# Editing an antibody Fv against a LuxR-type helix-turn-helix protein

The target was an HTH luxR-type domain-containing protein, or possibly one domain of it: MSSKTPHEHRQTRDIVLSDRERQYLGLVARGKHPSHVALITGADETEVKDTLERVRNRLGAANLLNAVSIALLRGLIEQDA

The starting binder was an antibody Fv: VH: QVQLQESGPGLVKPSETLSLTCTVSGFSISSYGVHWVRQAPGKGLEWLGVITSNGPTGYNTPFTSRLTISVDTSKNQFSLKLSSVTAADTAVYYCARGNIYTFDHWGQGTLVTVSS VL: EIVLTQSPDFQSVTPKEKVTITCRASQSVYNMLHWYQQKPDQSPKLLIKHKSTLESGIPSRFSGSGSGTDFTLTINSLEAEDAATYYCQQSFELPRTFGQGTKLEIK

Predicted structure:
Amino acid sequence: MSSKTPHEHRQTRDIVLSDRERQYLGLVARGKHPSHVALITGADETEVKDTLERVRNRLGAANLLNAVSIALLRGLIEQDA
Amino acid sequence: QVQLQESGPGLVKPSETLSLTCTVSGFSISSYGVHWVRQAPGKGLEWLGVITSNGPTGYNTPFTSRLTISVDTSKNQFSLKLSSVTAADTAVYYCARGNIYTFDHWGQGTLVTVSS
Amino acid sequence: EIVLTQSPDFQSVTPKEKVTITCRASQSVYNMLHWYQQKPDQSPKLLIKHKSTLESGIPSRFSGSGSGTDFTLTINSLEAEDAATYYCQQSFELPRTFGQGTKLEIK
Repeated sequence: MSSKTPHEHRQTRDIVLSDRERQYLGLVARGKHPSHVALITGADETEVKDTLERVRNRLGAANLLNAVSIALLRGLIEQDA
Repeated sequence: QVQLQESGPGLVKPSETLSLTCTVSGFSISSYGVHWVRQAPGKGLEWLGVITSNGPTGYNTPFTSRLTISVDTSKNQFSLKLSSVTAADTAVYYCARGNIYTFDHWGQGTLVTVSS
Repeated sequence: EIVLTQSPDFQSVTPKEKVTITCRASQSVYNMLHWYQQKPDQSPKLLIKHKSTLESGIPSRFSGSGSGTDFTLTINSLEAEDAATYYCQQSFELPRTFGQGTKLEIK
């Protein structure tokens, strides 16, 4: 596990979400629970949860809701059309 | 090469159970969900349900009491059972590989006719 | 359940012309809208995923656009082989749903 220093947050503009990460977080942003995300995408629920936790950590978010908020503000996932 | 192929009886009597098998090759079934979709003659596509890579299922609401989707990982086979069929269940039945949000590979389909 | 309504149901078209097919969702599906082509007696084939991304092997004359509730499939310079029925499909929620289909015939 990486023990990152505070200056890592200064690099958040360089964060790129993979297609899978963006899709999972985007579905969560639209109110889908991870188990529902798993059924929608055909993925293992454990893999969905692990992916979302890694994204949360990379964004420096306190929880999944905070990760969604950060991703929306930063344009990392699409807002509602 | 990814392949899916449906098989099963082409004729089923009303009130009986429709039973189909989808045999797959060319991909790890642990990595993809498999969906069942049907199409009544001359009509559009209707999603029936999904089984995820580790076994959980999701069914379309009208079918929750009649539909069972299952997997036999040792045989690379998925199964569909639809109980208490009527003429309205006459359709071509497809299995399809789910790739995150799309159905990127489909079987050729098998026609099932419900008739006395 | 999210209802997808396509327009038109049927269109007779001339080769080389531009064809536009629309899909309207009963609620937002964001960009989680996909397009399939089905030729007679064949299984559906994925054309466009995630609104506008062409599936590998699909000719560039096909394109997709839209967002939210209104989506468009465009065929620039129609080919005879494009005679088929086209379906939109949403992956935003279960049950997965399809539009009713748009049949294209070539003159």

The site comprised a helical stretch from Asp19 to Arg30, a second region from Lys32 to Glu47, and the acidic tail bearing Glu78 and Asp80. Charged and polar residues bordered the nonpolar Leu27, Val37, Leu39 and Ile40.

Target residues carry no prefix, whereas H: and L: mark the binder's heavy and light chains, each numbered sequentially. Every candidate was made from, and compared with, the best design so far, called the template. All structures and effects on binding were computed predictions, presumably sensible estimates, and none was measured.

## 1. L:Tyr30Gly and L:Leu94Thr

In the starting design, L:Tyr30 lay against Arg30 and Asp80, and L:Leu94 against Leu39 and Ile40. Shrinking both was predicted to impair binding. No reliable pose emerged. Lost packing surface was a plausible cause, although neither edit could be blamed alone.

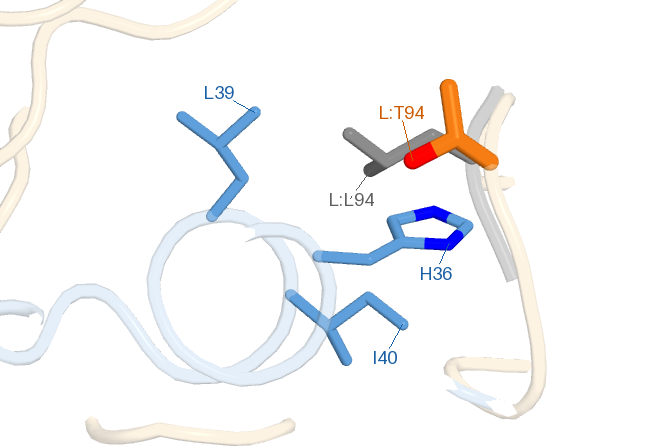
L:Leu94Thr is overlaid on the template's pose, with the old side chain gray, the new one orange, and target His36, Leu39 and Ile40 blue. Each close-up shows one of several predicted models, with close polar atoms joined by dashes; only those that persist from model to model count as bonds in the text.

## 2. L:Leu94Phe

This edit put an aromatic ring in place of the leucine touching Leu39 and Ile40. Predicted binding was impaired, and the Fv could not be placed confidently. Since phenylalanine is also nonpolar, shape probably mattered here.

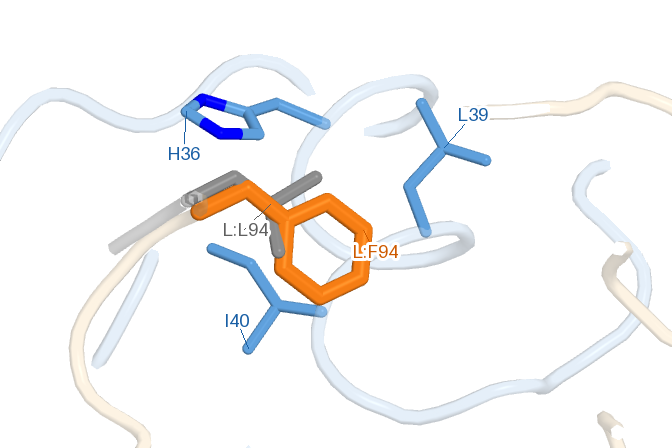
L:Leu94Phe is overlaid on the template's pose beside His36, Leu39 and Ile40.

## 3. H:Tyr32Leu

H:Tyr32, in CDR-H1, only grazed Gly42. Its replacement by leucine was predicted to impair binding and left the pose uncertain. So slight a contact did not explain the result; the ring may have supported its own loop.

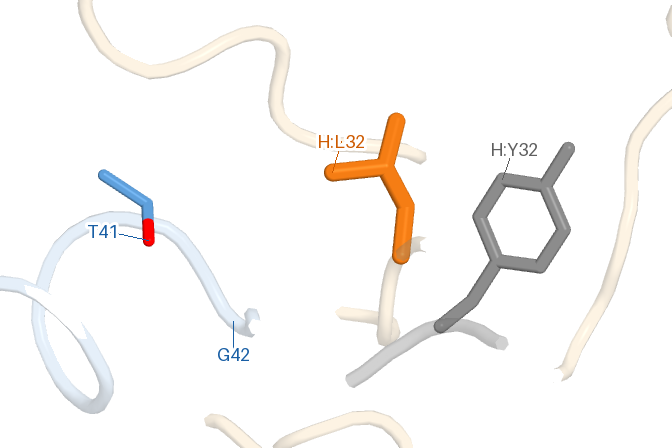
H:Tyr32Leu is shown with Thr41 and Gly42.

## 4. L:Phe92Met

Methionine replaced the CDR-L3 phenylalanine that rested on Arg30 and Lys32. The prediction was for impaired binding, with no dependable pose. A flat, rigid ring may have suited the long stems of these basic residues better than a flexible chain.

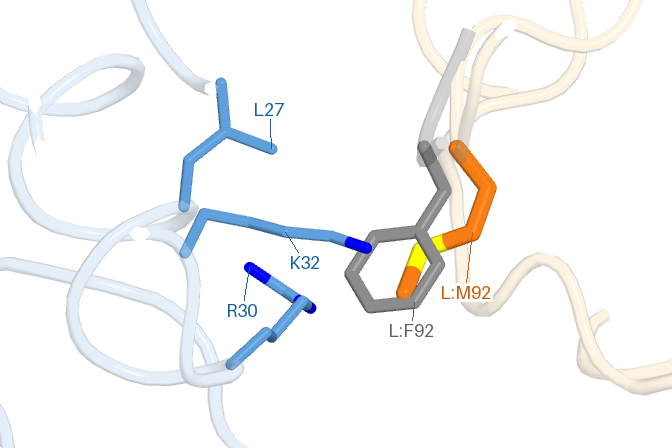
L:Phe92Met is shown with Leu27, Arg30 and Lys32.

## 5. L:Ser91Asp

L:Ser91, which brushed Ile40, became aspartate. This was expected to impair binding. The new contacts could not be established, but stripping water from a carboxylate near a nonpolar side chain would probably have been costly.

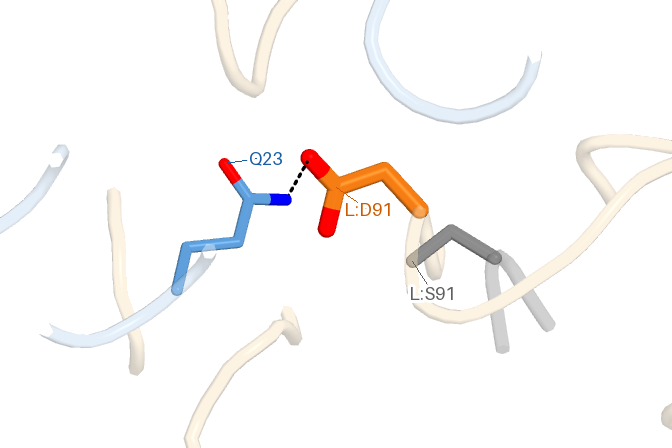
L:Ser91Asp is shown with Gln23.

## 6. H:Asn54Tyr and L:Phe92Gln

Tyrosine replaced H:Asn54, a hydrogen-bond partner of Asp44, while glutamine replaced the ring against Arg30 and Lys32. Together they were predicted to impair binding, and no convincing complex formed. Either added bulk in CDR-H2 or the missing ring could have been responsible.

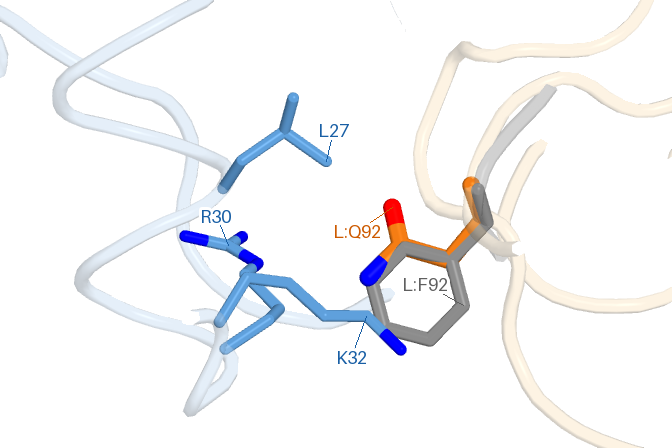
L:Phe92Gln is overlaid on the template's pose beside Leu27, Arg30 and Lys32.

## 7. L:Glu93Lys

This edit reversed the charge of L:Glu93, which formed a salt bridge with Lys32. Modelled binding was impaired and the pose became unreliable, presumably because an attraction had given way to repulsion between two lysines.

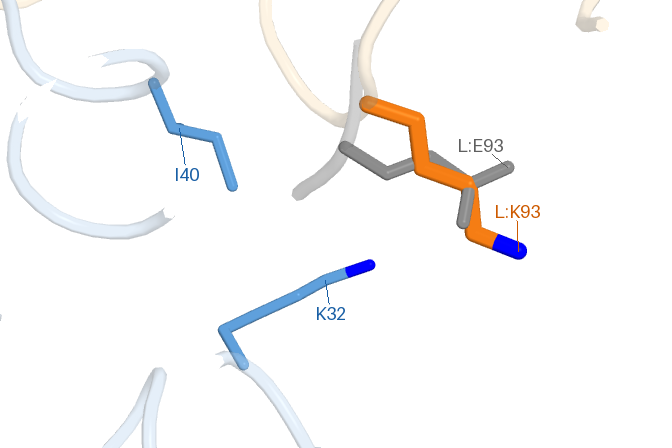
L:Glu93Lys is shown with Lys32 and Ile40.

## 8. L:Tyr30Leu

The CDR-L1 tyrosine against Arg30 and Asp80 was exchanged for leucine. The exchange was predicted to impair binding, leaving no trustworthy pose. Like glycine before it, leucine lacked both a ring to stack on arginine and a polar hydroxyl, either of which may have mattered.

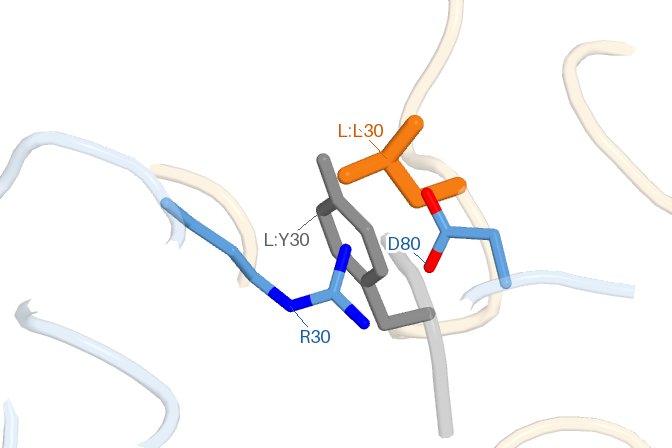
L:Tyr30Leu is shown with Arg30 and Asp80.

## 9. H:Gly33Arg and L:Phe92Ile

H:Gly33, in marginal contact with Gly42, became arginine, and L:Phe92, against Arg30 and Lys32, became isoleucine. The pair impaired computed binding, and the placement of the Fv was unresolved. Crowding by arginine and loss of the aromatic face were both possible causes.

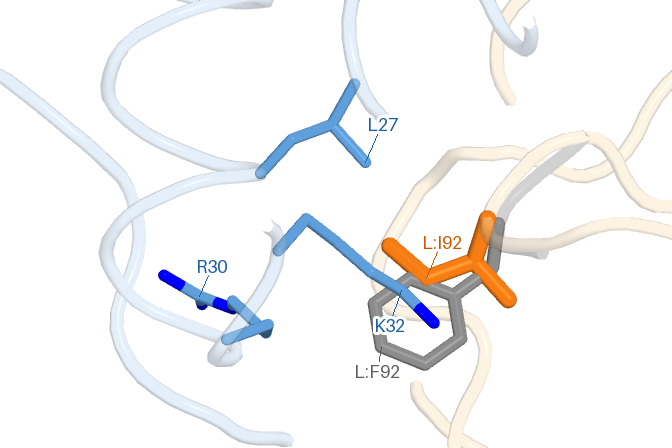
L:Phe92Ile is overlaid on the template's pose beside Leu27, Arg30 and Lys32.

## 10. H:Tyr101Phe

This edit removed the hydroxyl from a CDR-H3 tyrosine that leaned on Gln23. It was predicted to improve binding greatly, and the candidate became the template. Phenylalanine kept the Gln23 contact and also reached Leu27, Ile40 and Thr41. Without a hydroxyl needing water or a hydrogen-bond partner, the ring could probably settle further into this largely nonpolar patch.

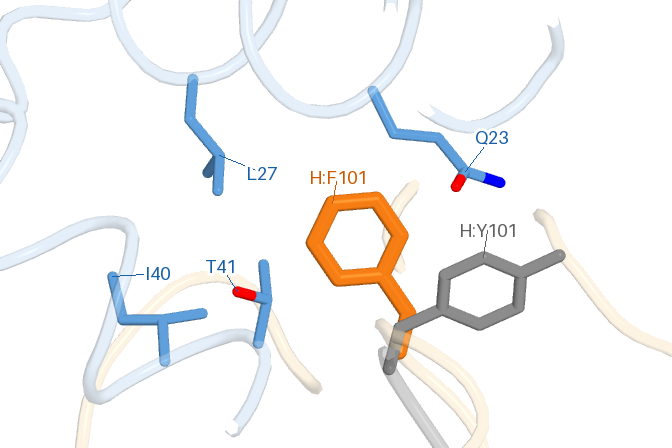
H:Tyr101Phe is shown with Gln23, Leu27, Ile40 and Thr41.

## 11. L:Phe92Asp and L:Arg96Phe

In the new template, L:Phe92 touched Leu27, Arg30 and Lys32, and L:Arg96 hydrogen-bonded to the Ile40 backbone. Substituting aspartate and phenylalanine, respectively, was predicted to impair binding severely. No credible pose remained. Phenylalanine could not supply that hydrogen bond, and aspartate probably packed poorly despite its complementary charge, but the effects were not separated.

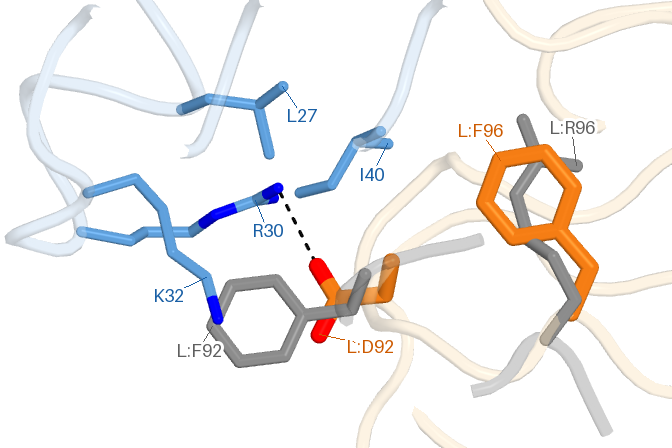
L:Phe92Asp and L:Arg96Phe are shown with Leu27, Arg30, Lys32 and Ile40.

## 12. H:Gly98Val and L:Met32Leu

Valine replaced H:Gly98, a CDR-H3 residue without persistent target contact, and leucine replaced L:Met32, which lay on Leu27. Binding was predicted to improve, and both edits were carried forward.

H:Val98 now met Thr41, while L:Leu32 stayed on Leu27. Elsewhere, H:Ser30 gained packing and a backbone hydrogen bond with Asp44, and the H:Ser31 backbone bonded to Arg20. In exchange, H:Thr52 left Leu39, and H:Ser53 lost bonds to the backbones of Gly42 and Asp44. Valine may have filled a gap and shifted the heavy-chain loops, though neither edit was tested alone.

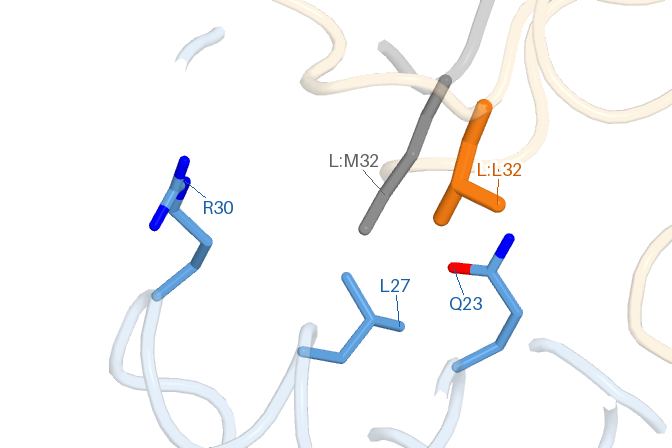
L:Met32Leu is shown with Gln23, Leu27 and Arg30.

## 13. H:Gly33Ser and H:Ile100Trp

H:Gly33 skimmed Thr41, Gly42 and Ala43, while H:Ile100 sat against Asp19, Arg20 and Gln23. Enlarging both was expected to impair binding greatly. Serine only grazed Gly42, and tryptophan traded Asp19 for Tyr24 and Thr41. The recently gained contacts of H:Ser30 and H:Ser31 disappeared, suggesting that one or both larger residues had displaced CDR-H1.

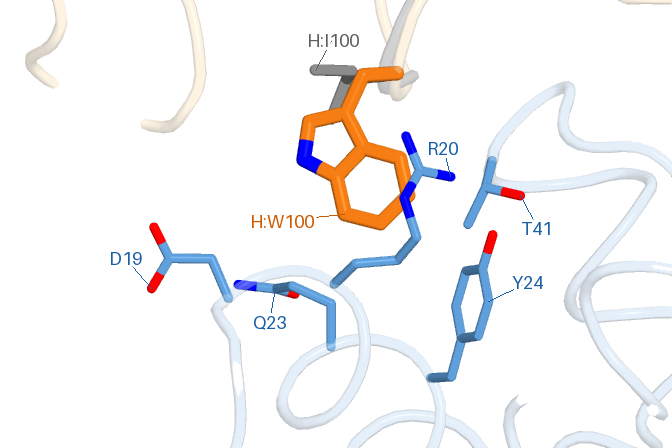
H:Ile100Trp is shown with Asp19, Arg20, Gln23, Tyr24 and Thr41, the template being overlaid on the new pose.

## 14. H:Val50Tyr and L:Leu32Tyr

Tyrosines replaced H:Val50, which lightly touched Leu39 and Gly42, and L:Leu32, which rested on Leu27. A large impairment of binding was predicted. H:Tyr50 packed against Leu39 and Gly42 and hydrogen-bonded to the Leu39 backbone, while L:Tyr32 bonded to the backbones of Gln23 and Leu27. However, H:Asn54 lost its hold on Asp44, and L:Tyr30 left Gly26. The bulky rings may have gained local bonds at the expense of the wider fit.

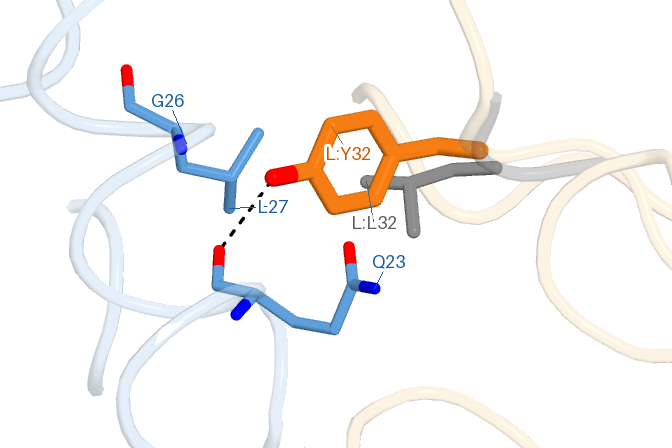
L:Leu32Tyr is shown with Gln23, Gly26 and Leu27.

## 15. H:Phe103Leu

H:Phe103, at the base of CDR-H3, had no stable contact with the target. Leucine there was predicted to impair binding sharply. It made no steady contact either, but the H:Ser30 contacts with Asp44 and the H:Ser31 bond to Arg20 vanished. Meanwhile, H:Gly33 bonded to Gly42 and H:Asn54 to Asp44, and H:Thr52 regained Leu39. The effect seemed indirect, perhaps through altered packing beneath the loops.

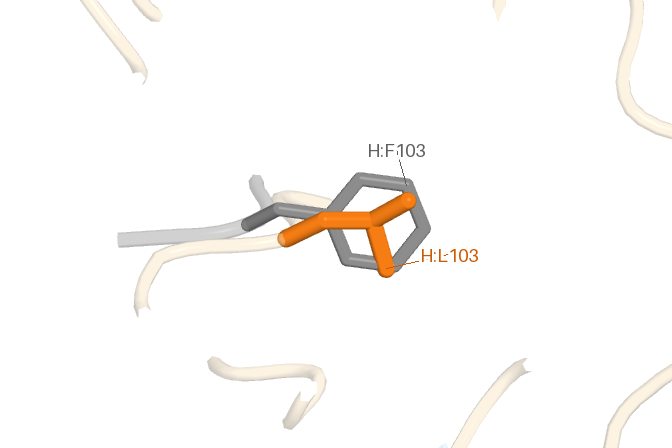
H:Phe103Leu is shown with no target residue near enough to draw.

## 16. H:Gly33Ser and H:Ser53His

Serine again replaced the glycine beside Thr41, Gly42 and Ala43, and histidine replaced H:Ser53, which hydrogen-bonded to Asp44. The combination greatly impaired predicted binding. H:Ser33 bonded to the Thr41 backbone and pressed on Gly42, but histidine merely rested against Asp44. H:Asn54 gained a bond to Asp44 and L:Ser28 one to Asp80, yet the same H:Ser30 and H:Ser31 contacts were lost. Disruption around Asp44, by either edit, was the likely cost.

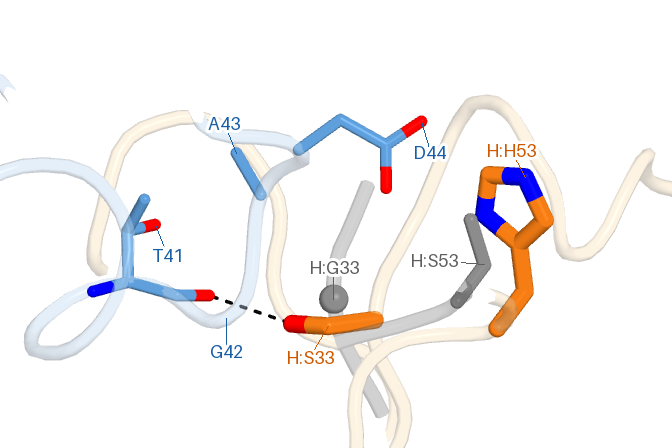
H:Gly33Ser and H:Ser53His are shown with Thr41, Gly42, Ala43 and Asp44.

## 17. L:Leu94Tyr

Tyrosine took the place of the leucine against Leu39 and Ile40. It was predicted to impair binding severely, and no reliable pose was obtained. As with phenylalanine, the ring was probably too large or too flat for this position.

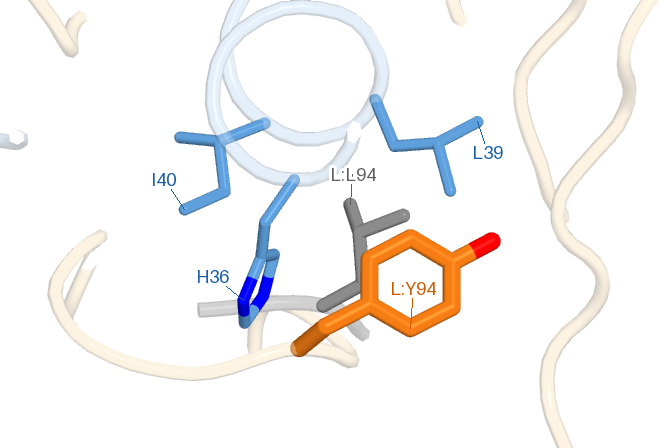
L:Leu94Tyr is shown with His36, Leu39 and Ile40.

## The resulting design and the target's preferences

The best design was candidate 12, carrying H:Gly98Val, H:Tyr101Phe and L:Met32Leu: VH: QVQLQESGPGLVKPSETLSLTCTVSGFSISSYGVHWVRQAPGKGLEWLGVITSNGPTGYNTPFTSRLTISVDTSKNQFSLKLSSVTAADTAVYYCARVNIFTFDHWGQGTLVTVSS VL: EIVLTQSPDFQSVTPKEKVTITCRASQSVYNLLHWYQQKPDQSPKLLIKHKSTLESGIPSRFSGSGSGTDFTLTINSLEAEDAATYYCQQSFELPRTFGQGTKLEIK

Its predicted binding was far better than that of the starting Fv, and its interface was modelled with moderate confidence.

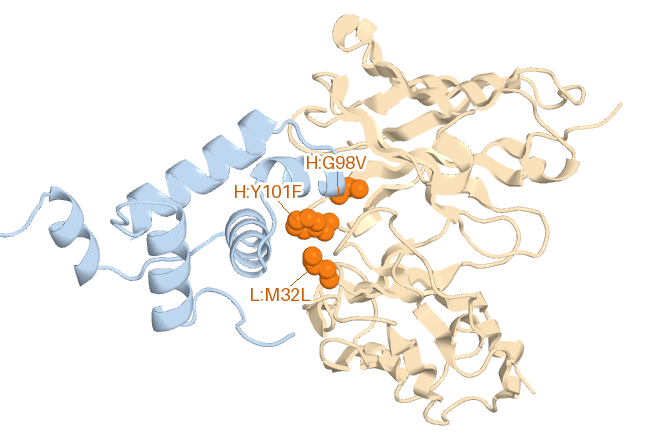
The final complex is shown with the target pale blue, the binder pale orange, and side chains differing from the start as orange spheres.

At the centre of the site, the predictions favored nonpolar side chains. The clearest case was H:Phe101, preferred over tyrosine against Leu27, Val37, Ile40 and Thr41. H:Val98 and L:Leu32 were favored as a pair, and aliphatic L:Leu94 suited Leu39 and Ile40 better than either ring tried.

At the rim, they favored aromatic L:Tyr30 and L:Phe92 beside Arg30, and acidic L:Glu93 opposite Lys32. Small polar residues at H:Ser30, H:Ser53 and H:Asn54 held Asp44, and L:Arg96 bonded to the Ile40 backbone, although no single edit isolated these roles.

The predictions argued against a negative charge at L:Ser91 and against replacing the rings of H:Tyr32 or H:Phe103 with leucine, however little they touched the target. Paired edits that enlarged H:Gly33 or added bulky rings around the interface also fared poorly, even where new contacts formed.